Mutating a minibinder against a nuclear transport factor 2 family protein

The binder covers a surface of strands, helices and loops on a nuclear transport factor 2 family protein from Pseudomonadota, where aromatic and aliphatic side chains lie among charged ones. All structures and outcomes here are computed predictions, not measurements.

Target sequence: MNVQDHTAIAELAQTYFDALYEGDAAKFEAIFHADGYLHSNGGNAYAHMDVPTYLNVVRNREAPAARGEARADEVLGISFLSPTLAILTTREVFLPKLFTDVLVVVKFGDDWKIVSKAWDFTMIDQK

Starting minibinder, 92 residues: SVEEVERLVEKLKSGDETFRQMGEDLQRMAEGMAKGDMKQAADAMERIIDRMKAVSKDDPLAKELKAMLKEMADEQFGAIQGYSAEATLKKL

The two are predicted to dock like this:
């Protein structure tokens, strides 16, 4: 196992979580490949978009951090499938939703980039 | 519902040119949502928001449109982590 690659994807995951919470399009742009694509059918609301569209949606919203929302973020796993291909699975809470993500990451030179994101969510009962 | 969106589109198209243009974009937004096309839906919503800046916030039709946008945006963009339609529509 390449320790440097594992460290790089762990740092990418932290940047990803922070970008989600802060609504930081620059952080997303740093970790997503420009040609990347996103899909979800969460809540039976099918959605697909390219990365430029996703960045624009993020730029045009108020971030969860600005609302002081609670957060809980977790890396579920990092699976190296080859020296240049990995799967990053994550879980995030943005109440009332619990999100589970699959991120396909590819190594370009020395940099890992997300080329595909798919996600779903479940609703969280307040305790 | 599809019926509620169609009724509002008709009301908007019966208004002045600004409202008519927003009615056309509301229809485009709904079409994008029907096929999951987030670019089409987001682009149409952005154009409506921009046009609404020139309309009185107290106009009954503008209020109805804002409420419909919130409902549609929550439905289509609500799966995006951290999205809030109410926060997005504060630009109005």
């Amino acid at each position: 196992m390449n320790v440097q690659d594992h460290t790089a994807i762990a740092e990418l995951a932290q940047t990803y979580f922070d970008a989600l919470y802060e609504g930081d399009a620059a952080k997303f742009e740093a970790i997503f490949h420009a040609d990347g694509y996103l899909h979800s059918n969460g809540g039976n609301a099918y959605a697909h978009m390219d990365v430029p569209t996703y960045l624009n949606v993020v730029r045009n919203r108020e971030a969860p951090a600005a609302r002081g929302e609670a957060r809980a973020d977790e890396v579920l796993g990092i699976s190296f499938l080859s020296p240049t291909l990995a799967i990053l699975t994550t879980r995030e809470v943005f109440l009332p939703k619990l999100f589970t993500d699959v991120l396909v990451v590819v190594k370009f030179g020395d940099d890992w980039k997300i080329v595909s994101k798919a996600w779903d969510f479940t609703m969280i009962d307040q305790k | 519902s599809v019926e509620e969106v169609e009724r509002l589109v008709e009301k908007l198209k019966s208004g002045d040119e600004t409202f008519r243009q927003m009615g056309e974009d509301l229809q485009r937004m709904a079409e994008g949502m029907a096929k999951g096309d987030m670019k089409q839906a987001a682009d149409a919503m952005e154009r409506i928001i921009d046009r609404m800046k020139a309309v009185s916030k107290d106009d009954p039709l503008a209020k109805e449109l804002k409420a419909m946008l919130k409902e549609m945006a929550d439905e289509q963009f609500g799966a995006i982590q951290g999205y809030s339609a109410e926060a997005t529509l504060k630009k109005l």

At the start, binder Gly36 and Met38 form backbone hydrogen bonds with target strand residue His48. In a binder loop, Ile80 rests on target Met49 and Val57, while Gln81 reaches target Leu20, Phe94 and Phe99. Every mutation is made in the binder and judged against the baseline, meaning the best design so far.

Trial 1, Phe77Thr against the baseline: predicted worse. In binder helix 4, phenylalanine lies against target Val57, whereas threonine only grazes target Lys97. Losing that hydrophobic cover probably accounts for the drop.

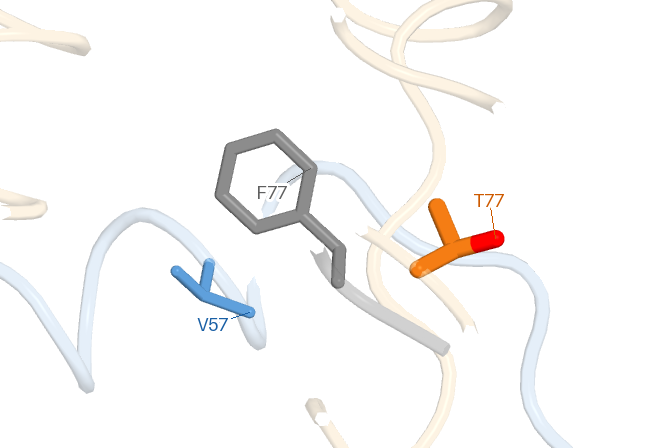
Phe77Thr beside target Val57, with the old side chain gray, the new one orange and target residues blue. These views use one predicted model apiece and draw its polar contacts as dashes; the description keeps to bonds found in a majority of the models.

When trial 2 introduces Lys35Met and Lys39Leu, predicted binding is greatly weakened. The lysines, in binder helices 2 and 3, only brush the target, the first at Tyr46 and His48 and the second at Thr53. The mutant cannot be placed reliably, and such light contacts do not explain so large a loss.

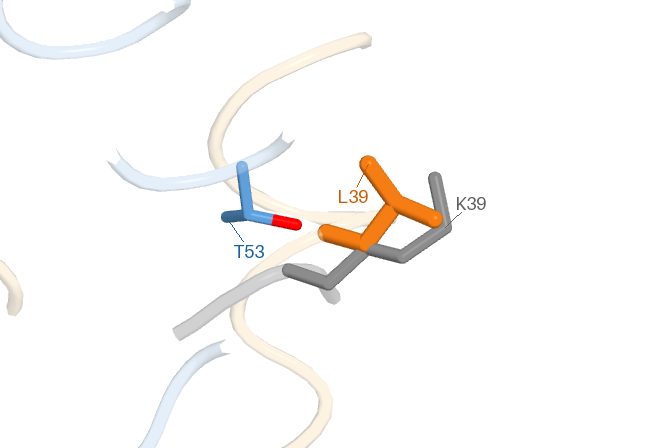
Lys39Leu with target Thr53.

Trial 3, Lys39Phe versus the baseline: weaker predicted binding. Again no dependable bound arrangement emerges. This position near target Thr53 may prefer a flexible, charged side chain to a hydrophobic one.

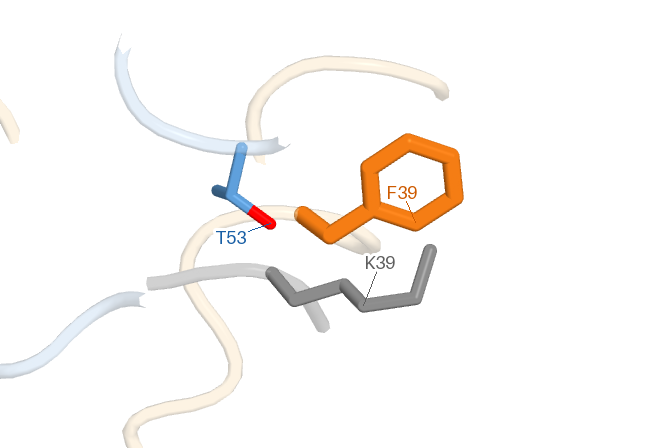
Lys39Phe with target Thr53.

Trial 4 sets Met38Tyr against the baseline, and the prediction is far worse. Methionine, in binder helix 3, nestles against target Ala47, His48 and Met49. With tyrosine the binder's placement is uncertain, perhaps because a rigid ring cannot follow the strand as a flexible, unbranched chain can.

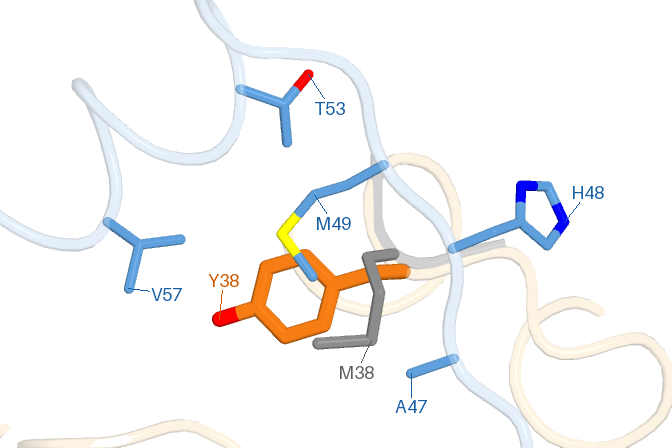
Met38Tyr with target Ala47, His48, Met49, Thr53 and Val57.

When trial 5 introduces Gln81Glu, predicted binding improves. The loop residue keeps its packing with target Leu20, Phe94 and Phe99 and its backbone hydrogen bond to Arg61. It gains a hydrogen bond to target Tyr54, and its bond to Lys117 becomes a salt bridge. That pairing seems to outweigh repulsion from nearby target Glu92 and Asp101. Glu81 joins the baseline.

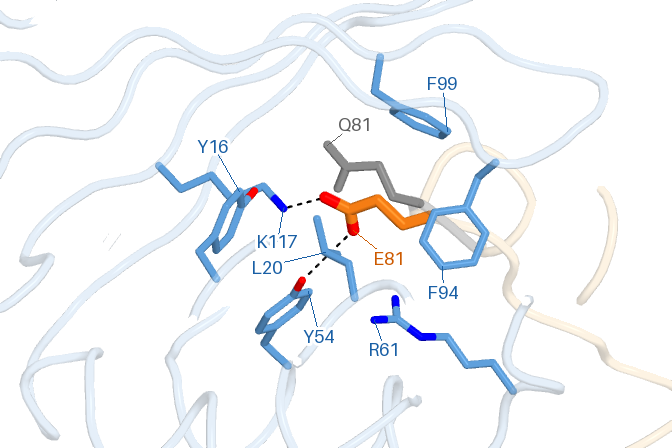
Gln81Glu among target Leu20, Tyr54, Arg61, Phe94, Phe99 and Lys117.

Trial 6, Met38Leu with Glu81Arg versus the baseline: much weaker predicted binding. The complex is too uncertain to read. Leucine branches where methionine lay along the target strand, and arginine reverses the charge facing target Lys117; either could be responsible.

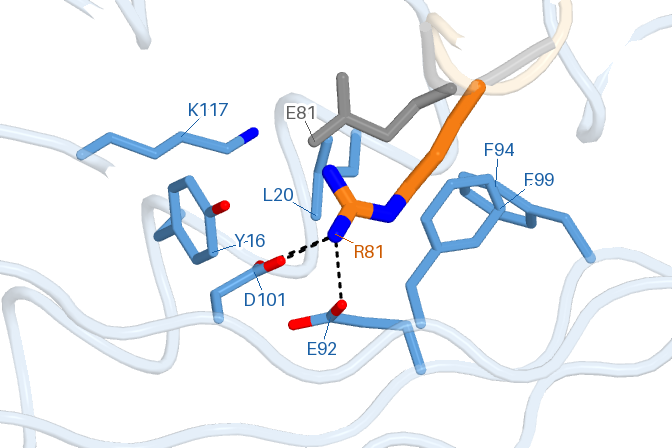
Glu81Arg with target Leu20, Glu92, Phe94, Phe99, Asp101 and Lys117.

Trial 7, Gln76Phe and Tyr83Phe against the baseline: predicted equivalent. Binder position 76, in helix 4, trades a hydrogen bond to the target's Tyr46 backbone for contact with Ala47. The ring at binder loop position 83 shifts from target Val57 to Arg61. Hydrogen bonds to target Tyr54 and Asn60 also disappear, so gains and losses may cancel. Neither mutation is kept.

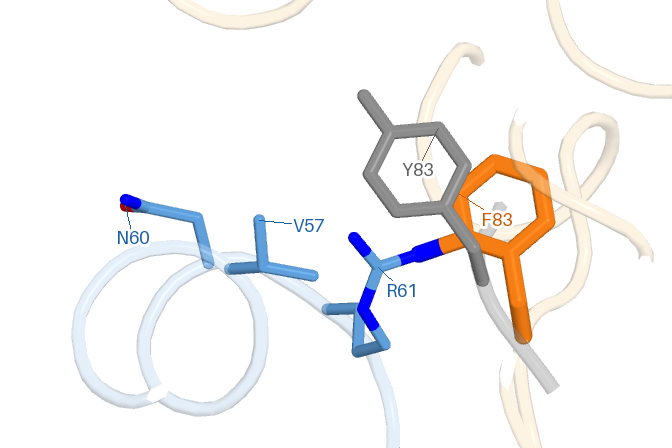
Tyr83Phe with target Val57, Asn60 and Arg61.

When trial 8 introduces Gln76Phe and Glu81Asp, modelled binding weakens. This time the phenylalanine merely skims target Tyr46. Aspartate forms salt bridges with target Lys117 and Arg61 but no longer packs against Phe99. Its shorter reach is a plausible cause, though this pair does not isolate it.

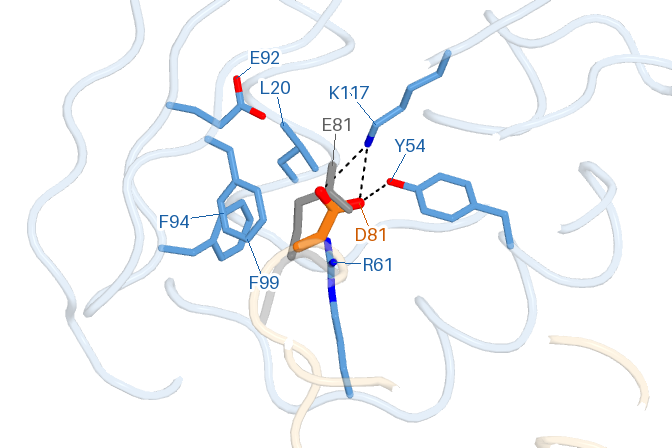
Glu81Asp with target Leu20, Tyr54, Arg61, Phe99 and Lys117.

Trial 9, Met38Leu with Glu81Pro versus the baseline: much weaker in the prediction. No reliable binding geometry results. Proline constrains the loop backbone and has no charge for target Lys117, but its effect cannot be separated from the loss of methionine at the strand.

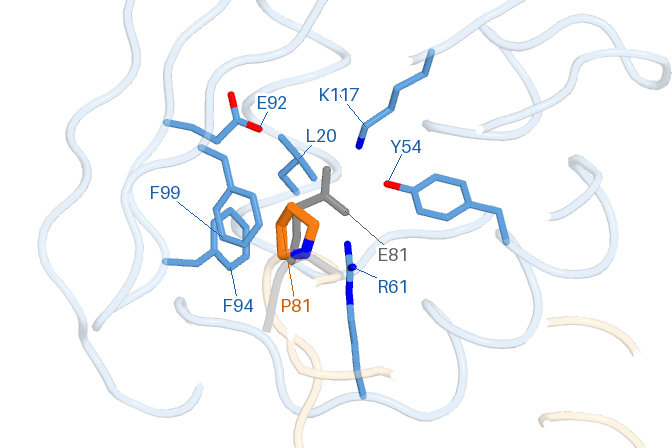
Glu81Pro with target Leu20, Arg61, Phe94, Phe99 and Lys117.

Trial 10, Gly82Gln against the baseline: predicted worse. The loop glycine lightly touches target Arg61, Glu62 and Phe94. Glutamine leans on target Phe94 and hydrogen-bonds to the backbones of Phe94 and Leu95. These added contacts do not explain the decline; the loop may need glycine's conformational freedom.

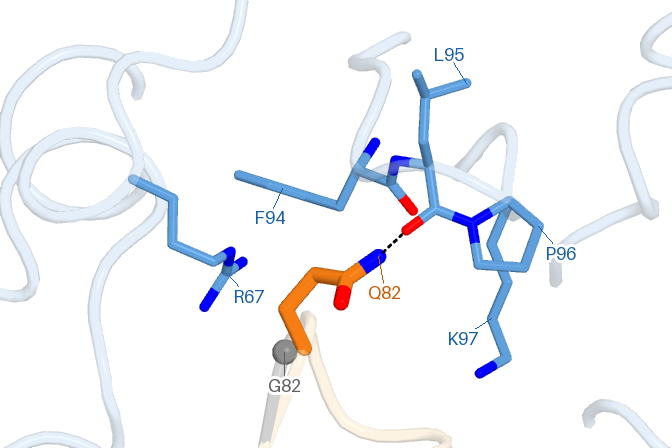
Gly82Gln with target Arg67, Phe94, Leu95, Pro96 and Lys97.

When trial 11 introduces Ala79Gly, predicted binding is essentially unchanged. This loop position keeps its backbone hydrogen bond to target Trp119 but loses the methyl group that met Phe121. Elsewhere, binder Glu81 and Lys91 lose hydrogen bonds while binder Glu46 and Gly82 gain them, possibly balancing out. Alanine stays.

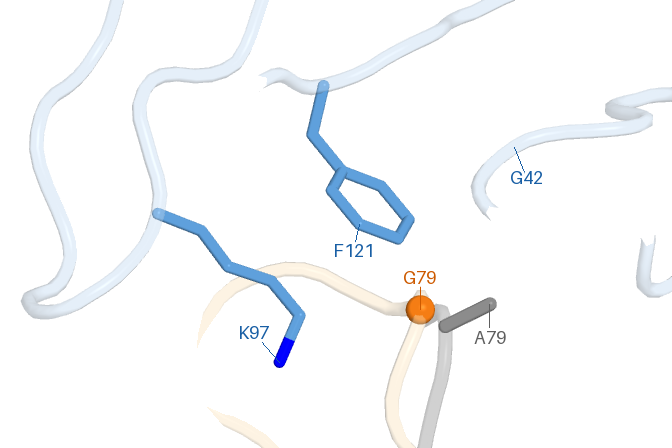
Ala79Gly with target Gly42, Lys97 and Phe121.

Trial 12, Lys35Glu versus the baseline: computed as equivalent, and not kept. Either side chain makes only glancing contact with target Tyr46 and His48, so charge seems unimportant here. Binder Glu81 loses its hydrogen bond to target Tyr54 at no evident cost.

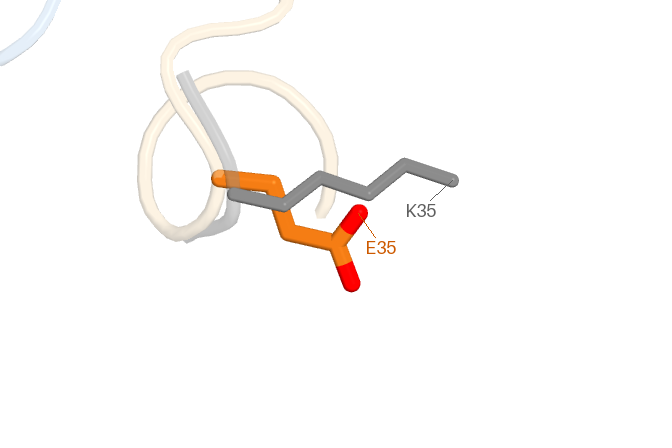
Lys35Glu, with no target residue near enough to draw.

Trial 13 sets Ala79Pro and Glu81His against the baseline, and the prediction is worse. Proline preserves alanine's contacts with target Trp119 and Phe121. Histidine retains the hydrophobic contacts, adds target Trp119 and hydrogen-bonds to Glu92 and Asp101, but lacks the Lys117 salt bridge. That loss is a likely cause, although proline may contribute.

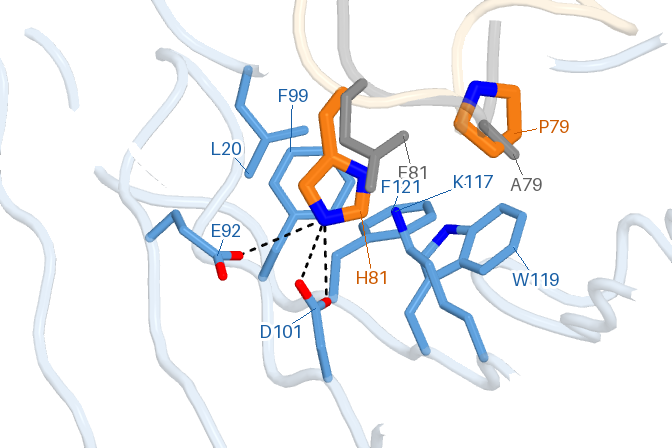
Glu81His and Ala79Pro with target Glu92, Asp101, Lys117, Trp119 and Phe121.

When trial 14 introduces Ala42Phe and Ala79Met, predicted binding improves. In binder helix 3, Ala42 has no lasting target contact, whereas phenylalanine reaches the target helix at Asn56, Val57 and Asn60. Methionine keeps the backbone bond to target Trp119 and spreads across Ala45, Ala47, Trp119 and Phe121. Both larger side chains plausibly bury more surface, and they enter the baseline together with their separate contributions unknown.

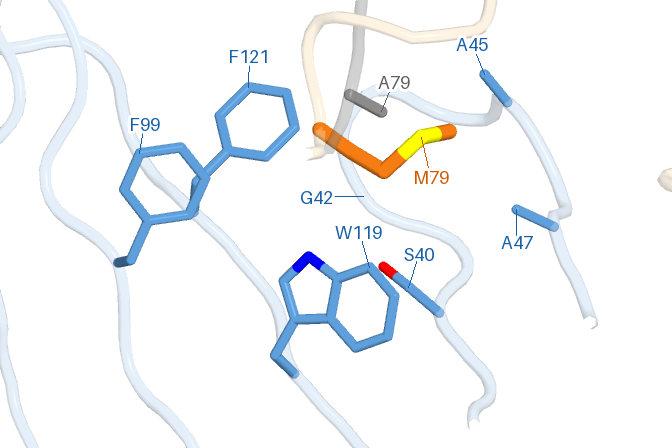
Ala79Met with target Ala45, Ala47, Trp119 and Phe121.

Trial 15, Glu81Asp with Lys90Tyr versus the baseline: weaker predicted binding. Aspartate holds the salt bridge to target Lys117 but gives up Phe94, Phe99 and the Tyr54 hydrogen bond. At binder loop position 90, tyrosine loses lysine's faint contact with target Glu62. Binder Met79 also loses some packing, so the cost may be spread over several sites.

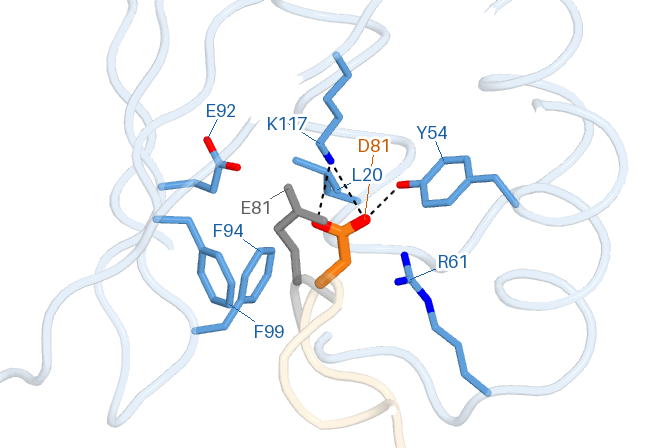
Glu81Asp with target Leu20, Tyr54, Phe94, Phe99 and Lys117.

Trial 16, Lys35Leu and Glu81Trp against the baseline: predicted worse. Leucine, like lysine, hardly engages target Tyr46 and His48. Tryptophan presses against target Leu20, Arg61, Phe94, Phe99 and Lys117, but forfeits glutamate's salt bridge and hydrogen bonds. Bulk seems a poor substitute for these, though leucine's part is not isolated.

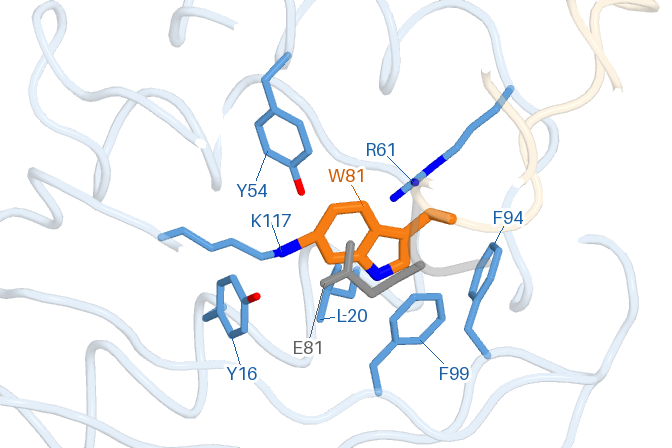
Glu81Trp with target Leu20, Arg61, Phe94, Phe99 and Lys117.

When trial 17 introduces Glu81Asp alone, predicted binding weakens. Aspartate keeps the salt bridge to target Lys117 and adds another to Arg61, yet loses Phe99. Binder Met79 also stops packing against target Ala47 and Trp119. With charge unchanged, the inference is that glutamate's extra methylene lets the loop seat better.

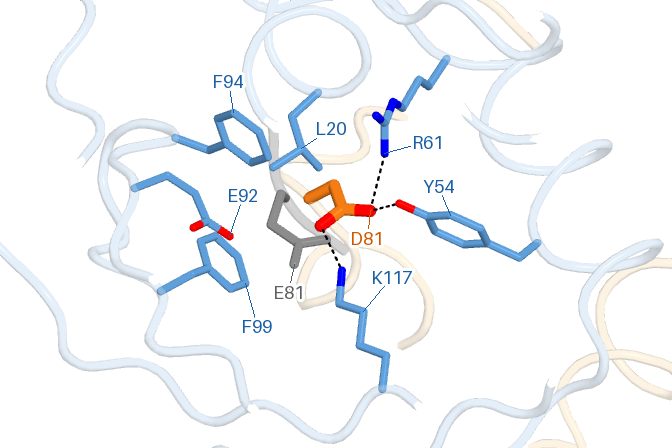
Glu81Asp with target Arg61, Glu92, Phe94, Phe99 and Lys117.

Trial 18, Met68Gln with Asp74Glu versus the baseline: stronger predicted binding. Both lie in binder helix 4, where neither original residue steadily touches the target. Glutamine still does not, but the longer glutamate forms a salt bridge with target Lys97. Packing also shifts, with gains at binder Ala87 and Thr88 and losses at Ile80. The bridge is a plausible explanation, although an indirect effect of glutamine remains possible. Both are carried forward.

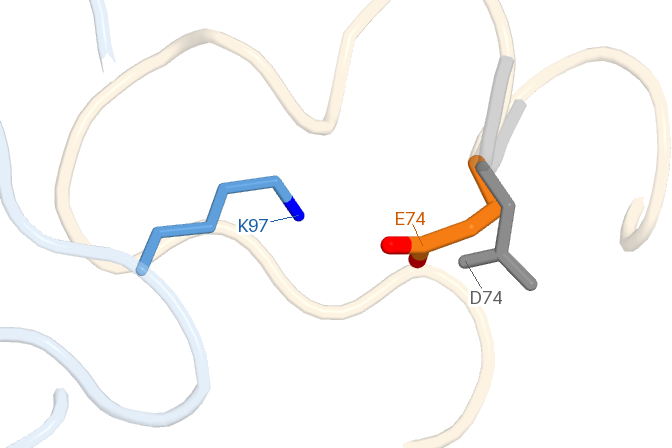
Asp74Glu with target Lys97.

Trial 19, Phe42Tyr against the baseline: predicted better, and kept. The ring still lies against target Asn56 and Val57, and the residue now hydrogen-bonds to the Asn56 backbone and to Asn60. A hydroxyl appears to suit this partly polar helix face, even though binder Gln76 loses its bond to target Tyr46 and binder Met79 its packing with target Ala45.

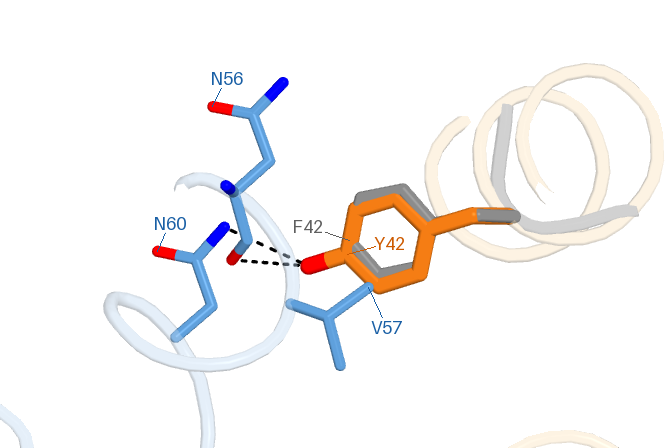
Phe42Tyr with target Asn56, Val57 and Asn60.

The best design overall carries Ala42Tyr, Met68Gln, Asp74Glu, Ala79Met and Gln81Glu. It is predicted to bind far better than the starting design, and its interface is modelled with confidence.

Final sequence: SVEEVERLVEKLKSGDETFRQMGEDLQRMAEGMAKGDMKQAYDAMERIIDRMKAVSKDDPLAKELKAQLKEMAEEQFGMIEGYSAEATLKKL

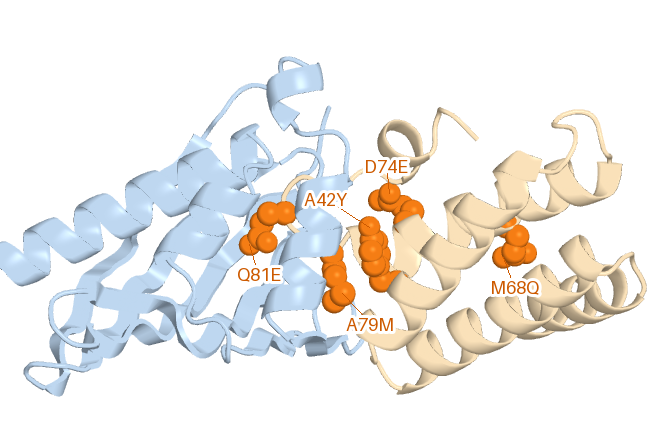
The whole final complex, with the target pale blue, the binder pale orange and side chains that differ from the start as orange spheres.

Against this target, the predictions favor glutamate at binder position 81, where it combines a salt bridge to target Lys117 with packing against Leu20, Phe94 and Phe99. They favor keeping binder Met38 along the target strand at His48, Phe77 in helix 4, and Lys39 near target Thr53. Binder position 42 does best with an aromatic ring that can also hydrogen-bond to the target helix. Methionine at binder 79, against target Ala47 and Phe121, and glutamate at binder 74, facing target Lys97, are also favored, though each is tested only alongside another mutation.

The predictions disfavor a shorter acid or neutral glutamine at binder 81, and every paired change placing arginine, proline, histidine or tryptophan there fares worse. They also argue against tyrosine at binder 38, hydrophobic replacements at 39, threonine at 77 and glutamine in place of Gly82, despite the extra contacts that glutamine makes.